# Reading a nanobody interface with a UPF0033 domain

The target is a UPF0033 domain-containing protein from Catenovulum, possibly just one domain of it. Its site is mostly helical, combining a hydrophobic patch with acidic residues and several lysines.

Target sequence: MEIDQFIDAVGLACPMPILKFKQNTKTLATGSIVKVTTSDPDSVNDFNAYSKHKGYRIIDRSVGSNLFEFIIQI

Starting nanobody: QVQLVESGGGLAQAGGSLRLSCAASGRGFEEYLFAWFRQPPGKEREFVAAGETSIFKAYYADSVKGRFTISRDNAKNTVYLQMNSLKPEDTAVYYCAAFHLVSDDPGEPDLYWGQGTQVTVSS

The predicted pose of the binder on its target:
Amino acid sequence: MEIDQFIDAVGLACPMPILKFKQNTKTLATGSIVKVTTSDPDSVNDFNAYSKHKGYRIIDRSVGSNLFEFIIQI
Amino acid sequence: QVQLVESGGGLAQAGGSLRLSCAASGRGFEEYLFAWFRQPPGKEREFVAAGETSIFKAYYADSVKGRFTISRDNAKNTVYLQMNSLKPEDTAVYYCAAFHLVSDDPGEPDLYWGQGTQVTVSS
């Protein structure tokens, strides 16, 4: 799967990862594939809720030690 | 588009309380996530609190958890920051900020900002 944009939000407390995601995806075409990394465990619920609200599709989600990854089609 | 005006700043003693207000004007008040940031003297602006929305729960910086409470009054288009148990370290210019949850307009700012209100806490 080809990733169109990577967003590093490690070290950011919620809700800041969502704000960064929106900022960095403003100009991406519909259908673009974005990979986001975060370190705040609250970001899992935030990205689920935000993606549902926007109609985005979470293709993959990975939970690691101190690291959370999301692949989202916008 | 939203315009934000903070008020309620001033001088407080350590252990005291202040309540900041942020009056929002413009359309779509309920469509925004509202947050407070602060800039301590000689330091970078830092996150303080973000209000609950239909999408997100309320969030607080660790340094203010249990002491500060963000709230909103939709009828008055106003956001509040109740600051209790104030410490000298809370001295800063406090900024209200708004993030539109829906709009993807590339010309829209990342956040809308107020002008700030000074809070000074003496020991």

All structures and binding effects here are computed predictions, not measurements. Numbering runs sequentially along each chain, without an antibody scheme. Every swap is in the binder, and each step is compared with the parent sequence, the best design so far.

## 1. L101R/P106E

In CDR3, L101 grazes target K22, Y50, H53 and K54, and P106 grazes K26 and T27. Do these swaps raise predicted binding?

Result: They lower it sharply, so the parent sequence stays. The variant cannot be placed reliably, though arginine may be unwelcome among the target's lysines.

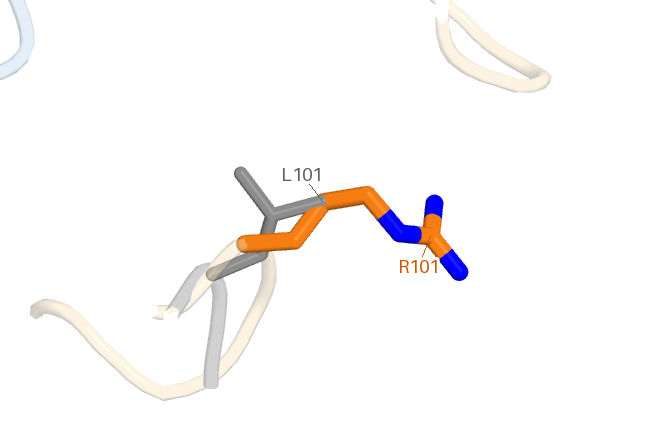
L101R laid onto the earlier pose, with no target residue near enough to draw; close-ups show old side chains gray, new ones orange and target residues blue. Here and below, any dashes link polar atoms that lie close in one sampled model; a bond that most other predictions lack is treated as absent in the text.

## 2. F99T/V102D

In CDR3, F99 rests against target I18, L19 and K22, while V102 contacts H53 and makes a backbone hydrogen bond to K54. Should we expect a better binder?

Result: Yes, improvement is expected, and both swaps enter the parent sequence. T99 hydrogen-bonds to target K22, and D102 adds a hydrogen bond to H53. Polar side chains plausibly suit this basic region, though neither swap is isolated.

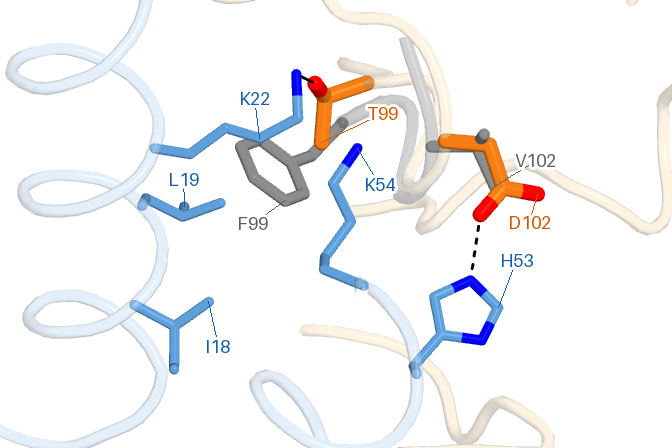
F99T/V102D beside target I18, L19, K22, H53 and K54.

## 3. T99D/H100N

T99 hydrogen-bonds to target K22, as does its neighbour H100 through a backbone bond. Is this pair favourable or unfavourable?

Result: Neither; predicted binding looks neutral, and the parent sequence stands. D99 forms a salt bridge with target K22 and touches L19, while N100 keeps the backbone bond. Binder D102 stops packing against target H53, perhaps offsetting the gain.

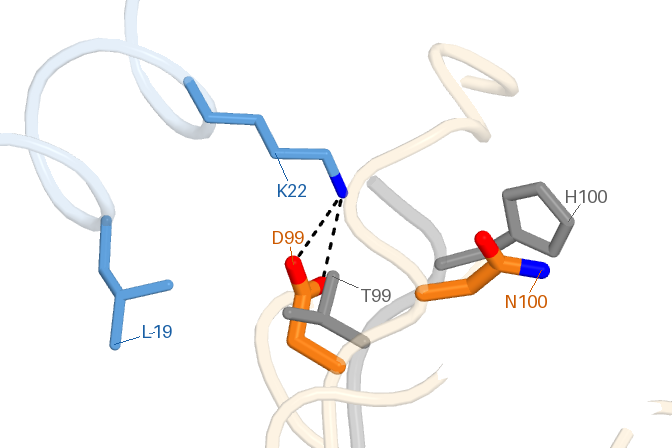
T99D/H100N with target L19 and K22.

## 4. Y59F/P106I

Y59 in CDR2 lies against target C14, P15, D42 and D46, hydrogen-bonding to D46. P106 grazes target K26. Does predicted binding go down?

Result: Yes, it does, and neither swap is kept. I106 reaches target T27, but F59 lacks the hydroxyl that bonds to D46, a likely cost.

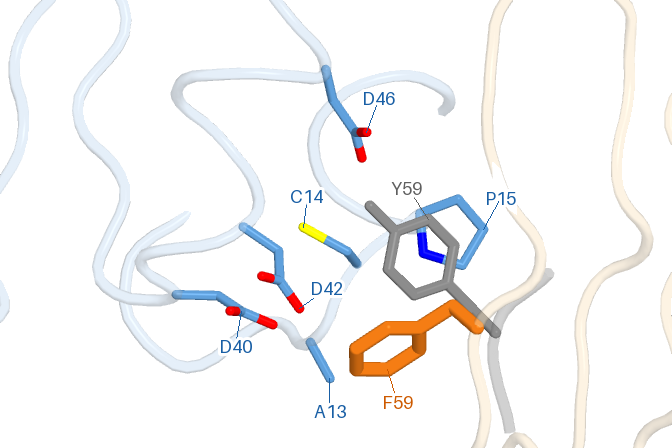
Y59F near target C14, P15, D42 and D46.

## 5. Y59R/S103A

Y59 starts with its D46 bond intact, and S103 in CDR3 lightly touches target K22 and K54. Is the variant better, worse or equivalent?

Result: A far worse binder is predicted, and it is dropped. A103 only skims target K22. R59 forms a salt bridge with target D46, but binder K57 loses its bridge to D42. Adjacent positive charges may interfere with each other.

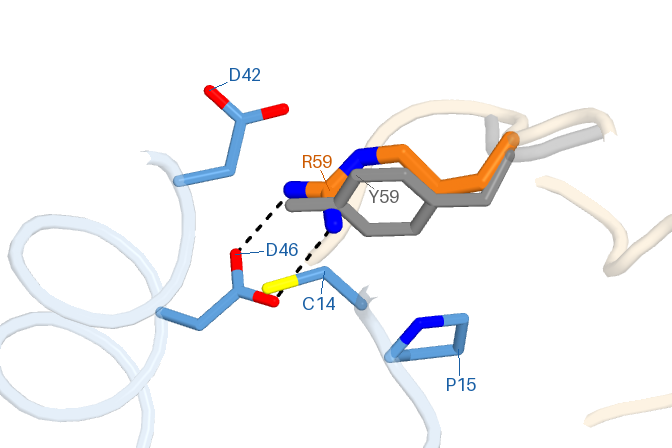
Y59R with target C14, P15, D42 and D46.

## 6. F56M/Y59F

F56 in CDR2 sits against target I18, D46 and Y50, sharing D46 with binder Y59. Do these swaps weaken or strengthen modelled binding?

Result: They weaken it greatly and are discarded. M56 misses target Y50, F59 cannot hydrogen-bond to D46, and binder D110 loses its salt bridge to K26. The decline exceeds that of step 4, hinting that the ring at 56 also matters.

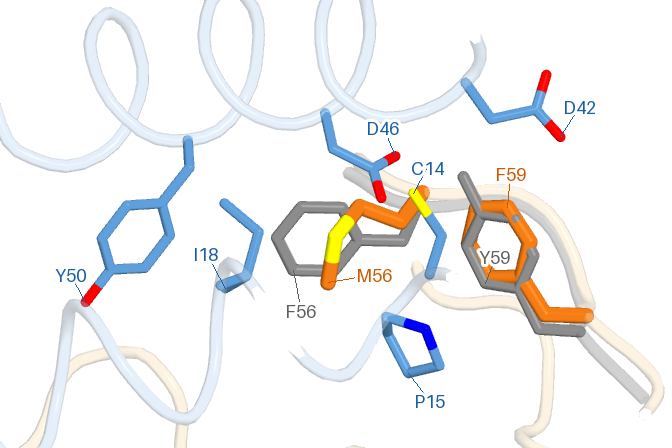
F56M/Y59F among target P15, I18, D46 and Y50.

## 7. H100N/E108D

In CDR3, H100 and E108 make backbone hydrogen bonds to target K22 and K26, respectively. Does this pair raise predicted binding?

Result: It does, and both swaps join the parent sequence. Both bonds persist, while binder D102 loses its H53 packing and K54 bond, so the contacts do not explain the gain.

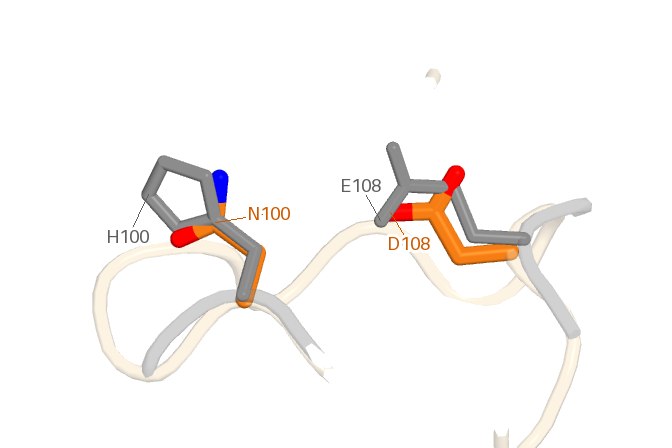
H100N/E108D, with no target residue near enough to draw.

## 8. Y59R/D110G

Y59 bonds to target D46. D110 in CDR3 hydrogen-bonds to target Q23 and forms a salt bridge with K26. Should we expect improvement?

Result: No, expect a steep decline; the parent sequence stays. G110 manages only a backbone bond to target Q23. R59 again pairs with D46 while binder K57 loses D42, suggesting a recurring cost of arginine here.

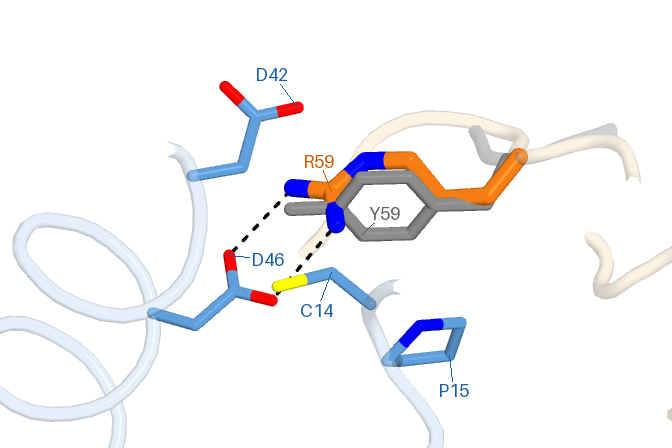
Y59R beside target C14, P15, D42 and D46.

## 9. D102G/P106W/D110G

D102 bonds to target H53, P106 brushes K26 and T27, and D110 holds Q23 and K26. Is this trio favourable or unfavourable?

Result: It is predicted to be strongly unfavourable and is set aside. G102 merely grazes target K22, and W106 and G110 find no lasting partner. Removing acids from a lysine-rich interface probably contributes.

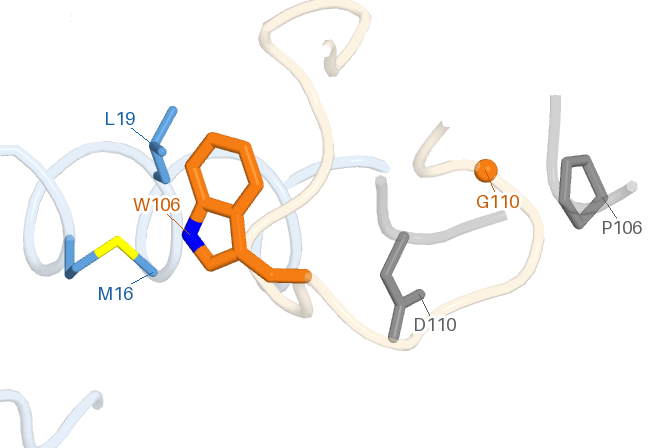
P106W/D110G near target M16 and L19, with the old binder laid onto the new pose.

## 10. D104R/P109L

In CDR3, D104 forms a salt bridge with target K54, and P109 brushes K26. Does predicted binding fall?

Result: Yes, a long way, so the parent sequence remains. R104 only skims target K54 and nearby residues, and L109 makes no stable contact. The charge reversal likely turns attraction into repulsion.

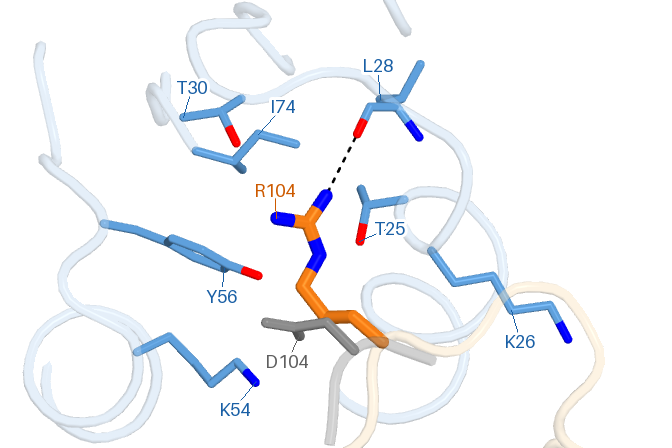
D104R near target L28, T30, K54 and Y56.

## 11. T99E/D110V

T99 now lightly touches target L19 and K22, while D110 engages Q23 and K26. Is the variant better, worse or equivalent?

Result: Worse, by prediction, and it is not kept. E99 forms a salt bridge with target K22, and V110 lies against L19, K22 and Q23. These gains may not repay the lost bridge to K26.

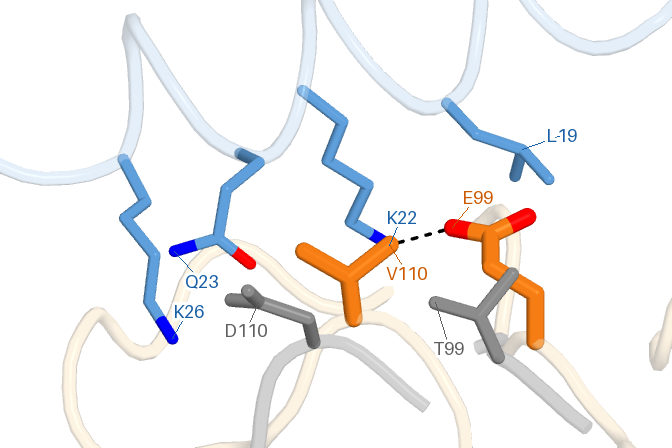
T99E/D110V with target L19, K22, Q23 and K26.

## 12. T99P/D102Y

T99 skims target L19 and K22, and D102 bonds to H53. Do these swaps weaken or strengthen computed binding?

Result: They weaken it severely and are dropped. With no dependable pose, we can only guess that proline distorts CDR3 or tyrosine crowds the site.

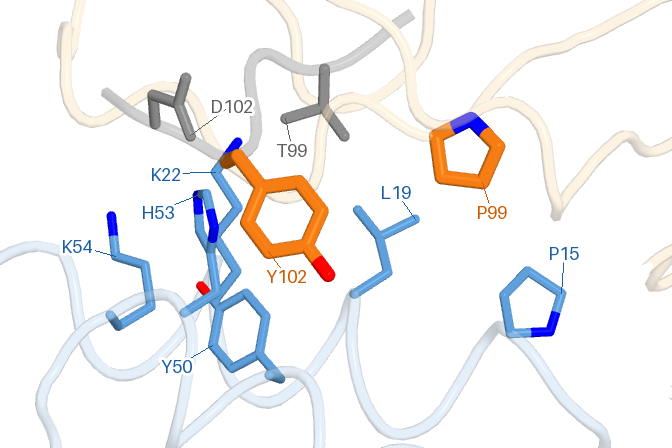
T99P/D102Y near target L19, K22, H53 and K54.

## 13. L33I/F56L/T99S

L33 in CDR1 grazes target L19, F56 meets I18, D46 and Y50, and T99 skims L19 and K22. Do these swaps raise predicted binding?

Result: They lower it, leaving the parent sequence unchanged. I33 meets target P15, and S99 stays in light contact. L56, like M56, misses target Y50, again suggesting that a ring fits better.

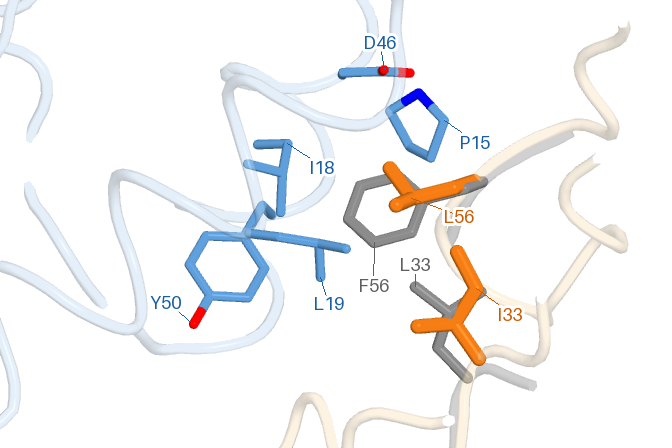
L33I/F56L with target P15, I18, L19, D46 and Y50.

## 14. E30S/E52Q/P109M

E30 in CDR1 and E52 in CDR2 have no regular target partner, and P109 brushes target K26. Should we expect improvement?

Result: Yes, improvement is expected, and all three swaps enter the parent sequence. S30 and Q52 stay clear of the target, while M109 lies against K22 and K26. CDR3 hydrogen bonds shift from target K22, Q23 and K26 toward H53 and K54. Methionine may suit the lysines' hydrocarbon stems, but its contribution is not isolated.

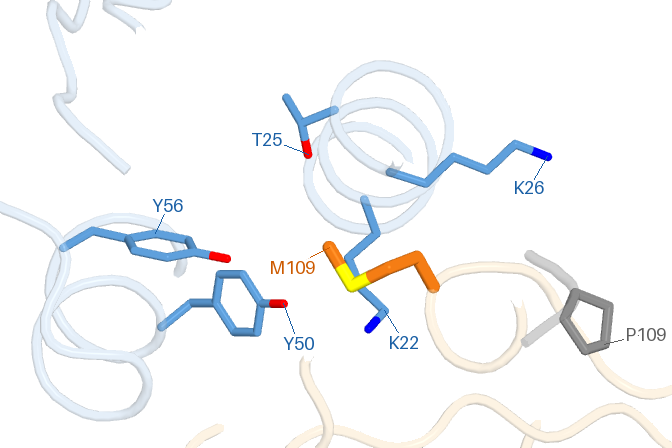
P109M near target K22, T25 and K26, with the old binder laid onto the new pose.

## 15. I55F/P106W

I55 in CDR2 rests on target A49 and H53, and P106 now rests on K26. Is this pair favourable or unfavourable?

Result: Very unfavourable in the prediction, so neither is kept. No trustworthy pose emerges; either bulky ring might crowd the interface.

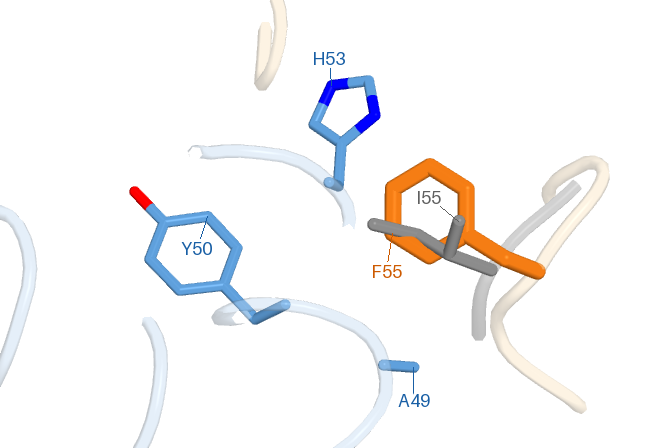
I55F beside target A49, Y50 and H53.

## 16. I55V/T99L/P106A

I55 meets target A49 and H53, T99 again hydrogen-bonds to K22, and P106 touches K26. Does modelled binding go down?

Result: Yes, sharply, and the parent sequence stays. V55 keeps its partners, but L99 trades target K22 for L19, A106 loses contact, and binder M109 leaves K22. A loosened CDR3 may be responsible.

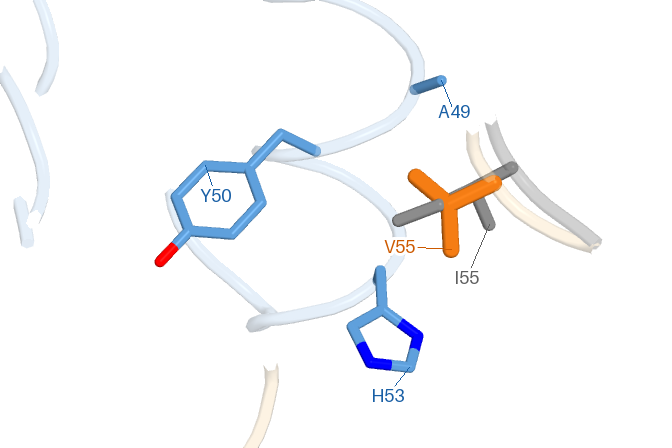
I55V with target A49, Y50 and H53.

## What this target wants

The best design comes from step 14 and carries E30S/E52Q/F99T/H100N/V102D/E108D/P109M. It is predicted to bind far better than the start, with a confidently modelled interface.

Final sequence: QVQLVESGGGLAQAGGSLRLSCAASGRGFSEYLFAWFRQPPGKEREFVAAGQTSIFKAYYADSVKGRFTISRDNAKNTVYLQMNSLKPEDTAVYYCAATNLDSDDPGDMDLYWGQGTQVTVSS

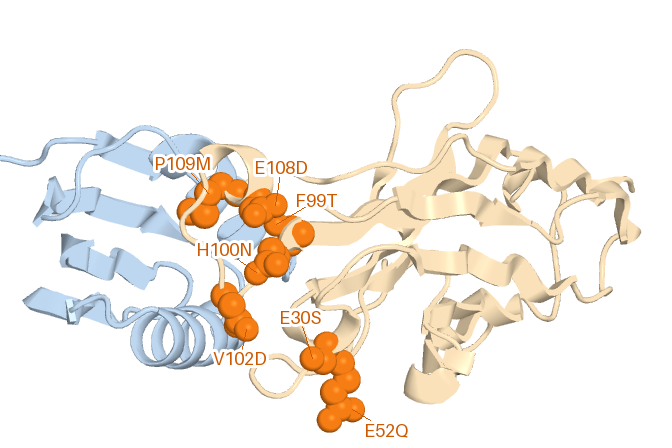
The final complex, with the target pale blue, the binder pale orange and changed side chains as orange spheres.

Around the target's hydrophobic patch, the predictions favour keeping binder F56 against I18 and Y50, and Y59 with its ring on P15 and its hydroxyl on D46. Binder K57 pairs with target D42, and I55 covers A49 and H53. Binder F37, F47 and A50, never varied, cover target P15 and M16.

Along the basic region, they favour a largely polar, acidic CDR3: small polar T99 at target K22, D102 at H53, D104 at K54 and D110 at K26. Binder P106 and M109 supply nonpolar contact with the lysines.

Designs are predicted to fare worse when they replace Y59, F56 or P106, remove those acids, or put arginine in CDR3. Since swaps always come in groups, each preference remains an inference.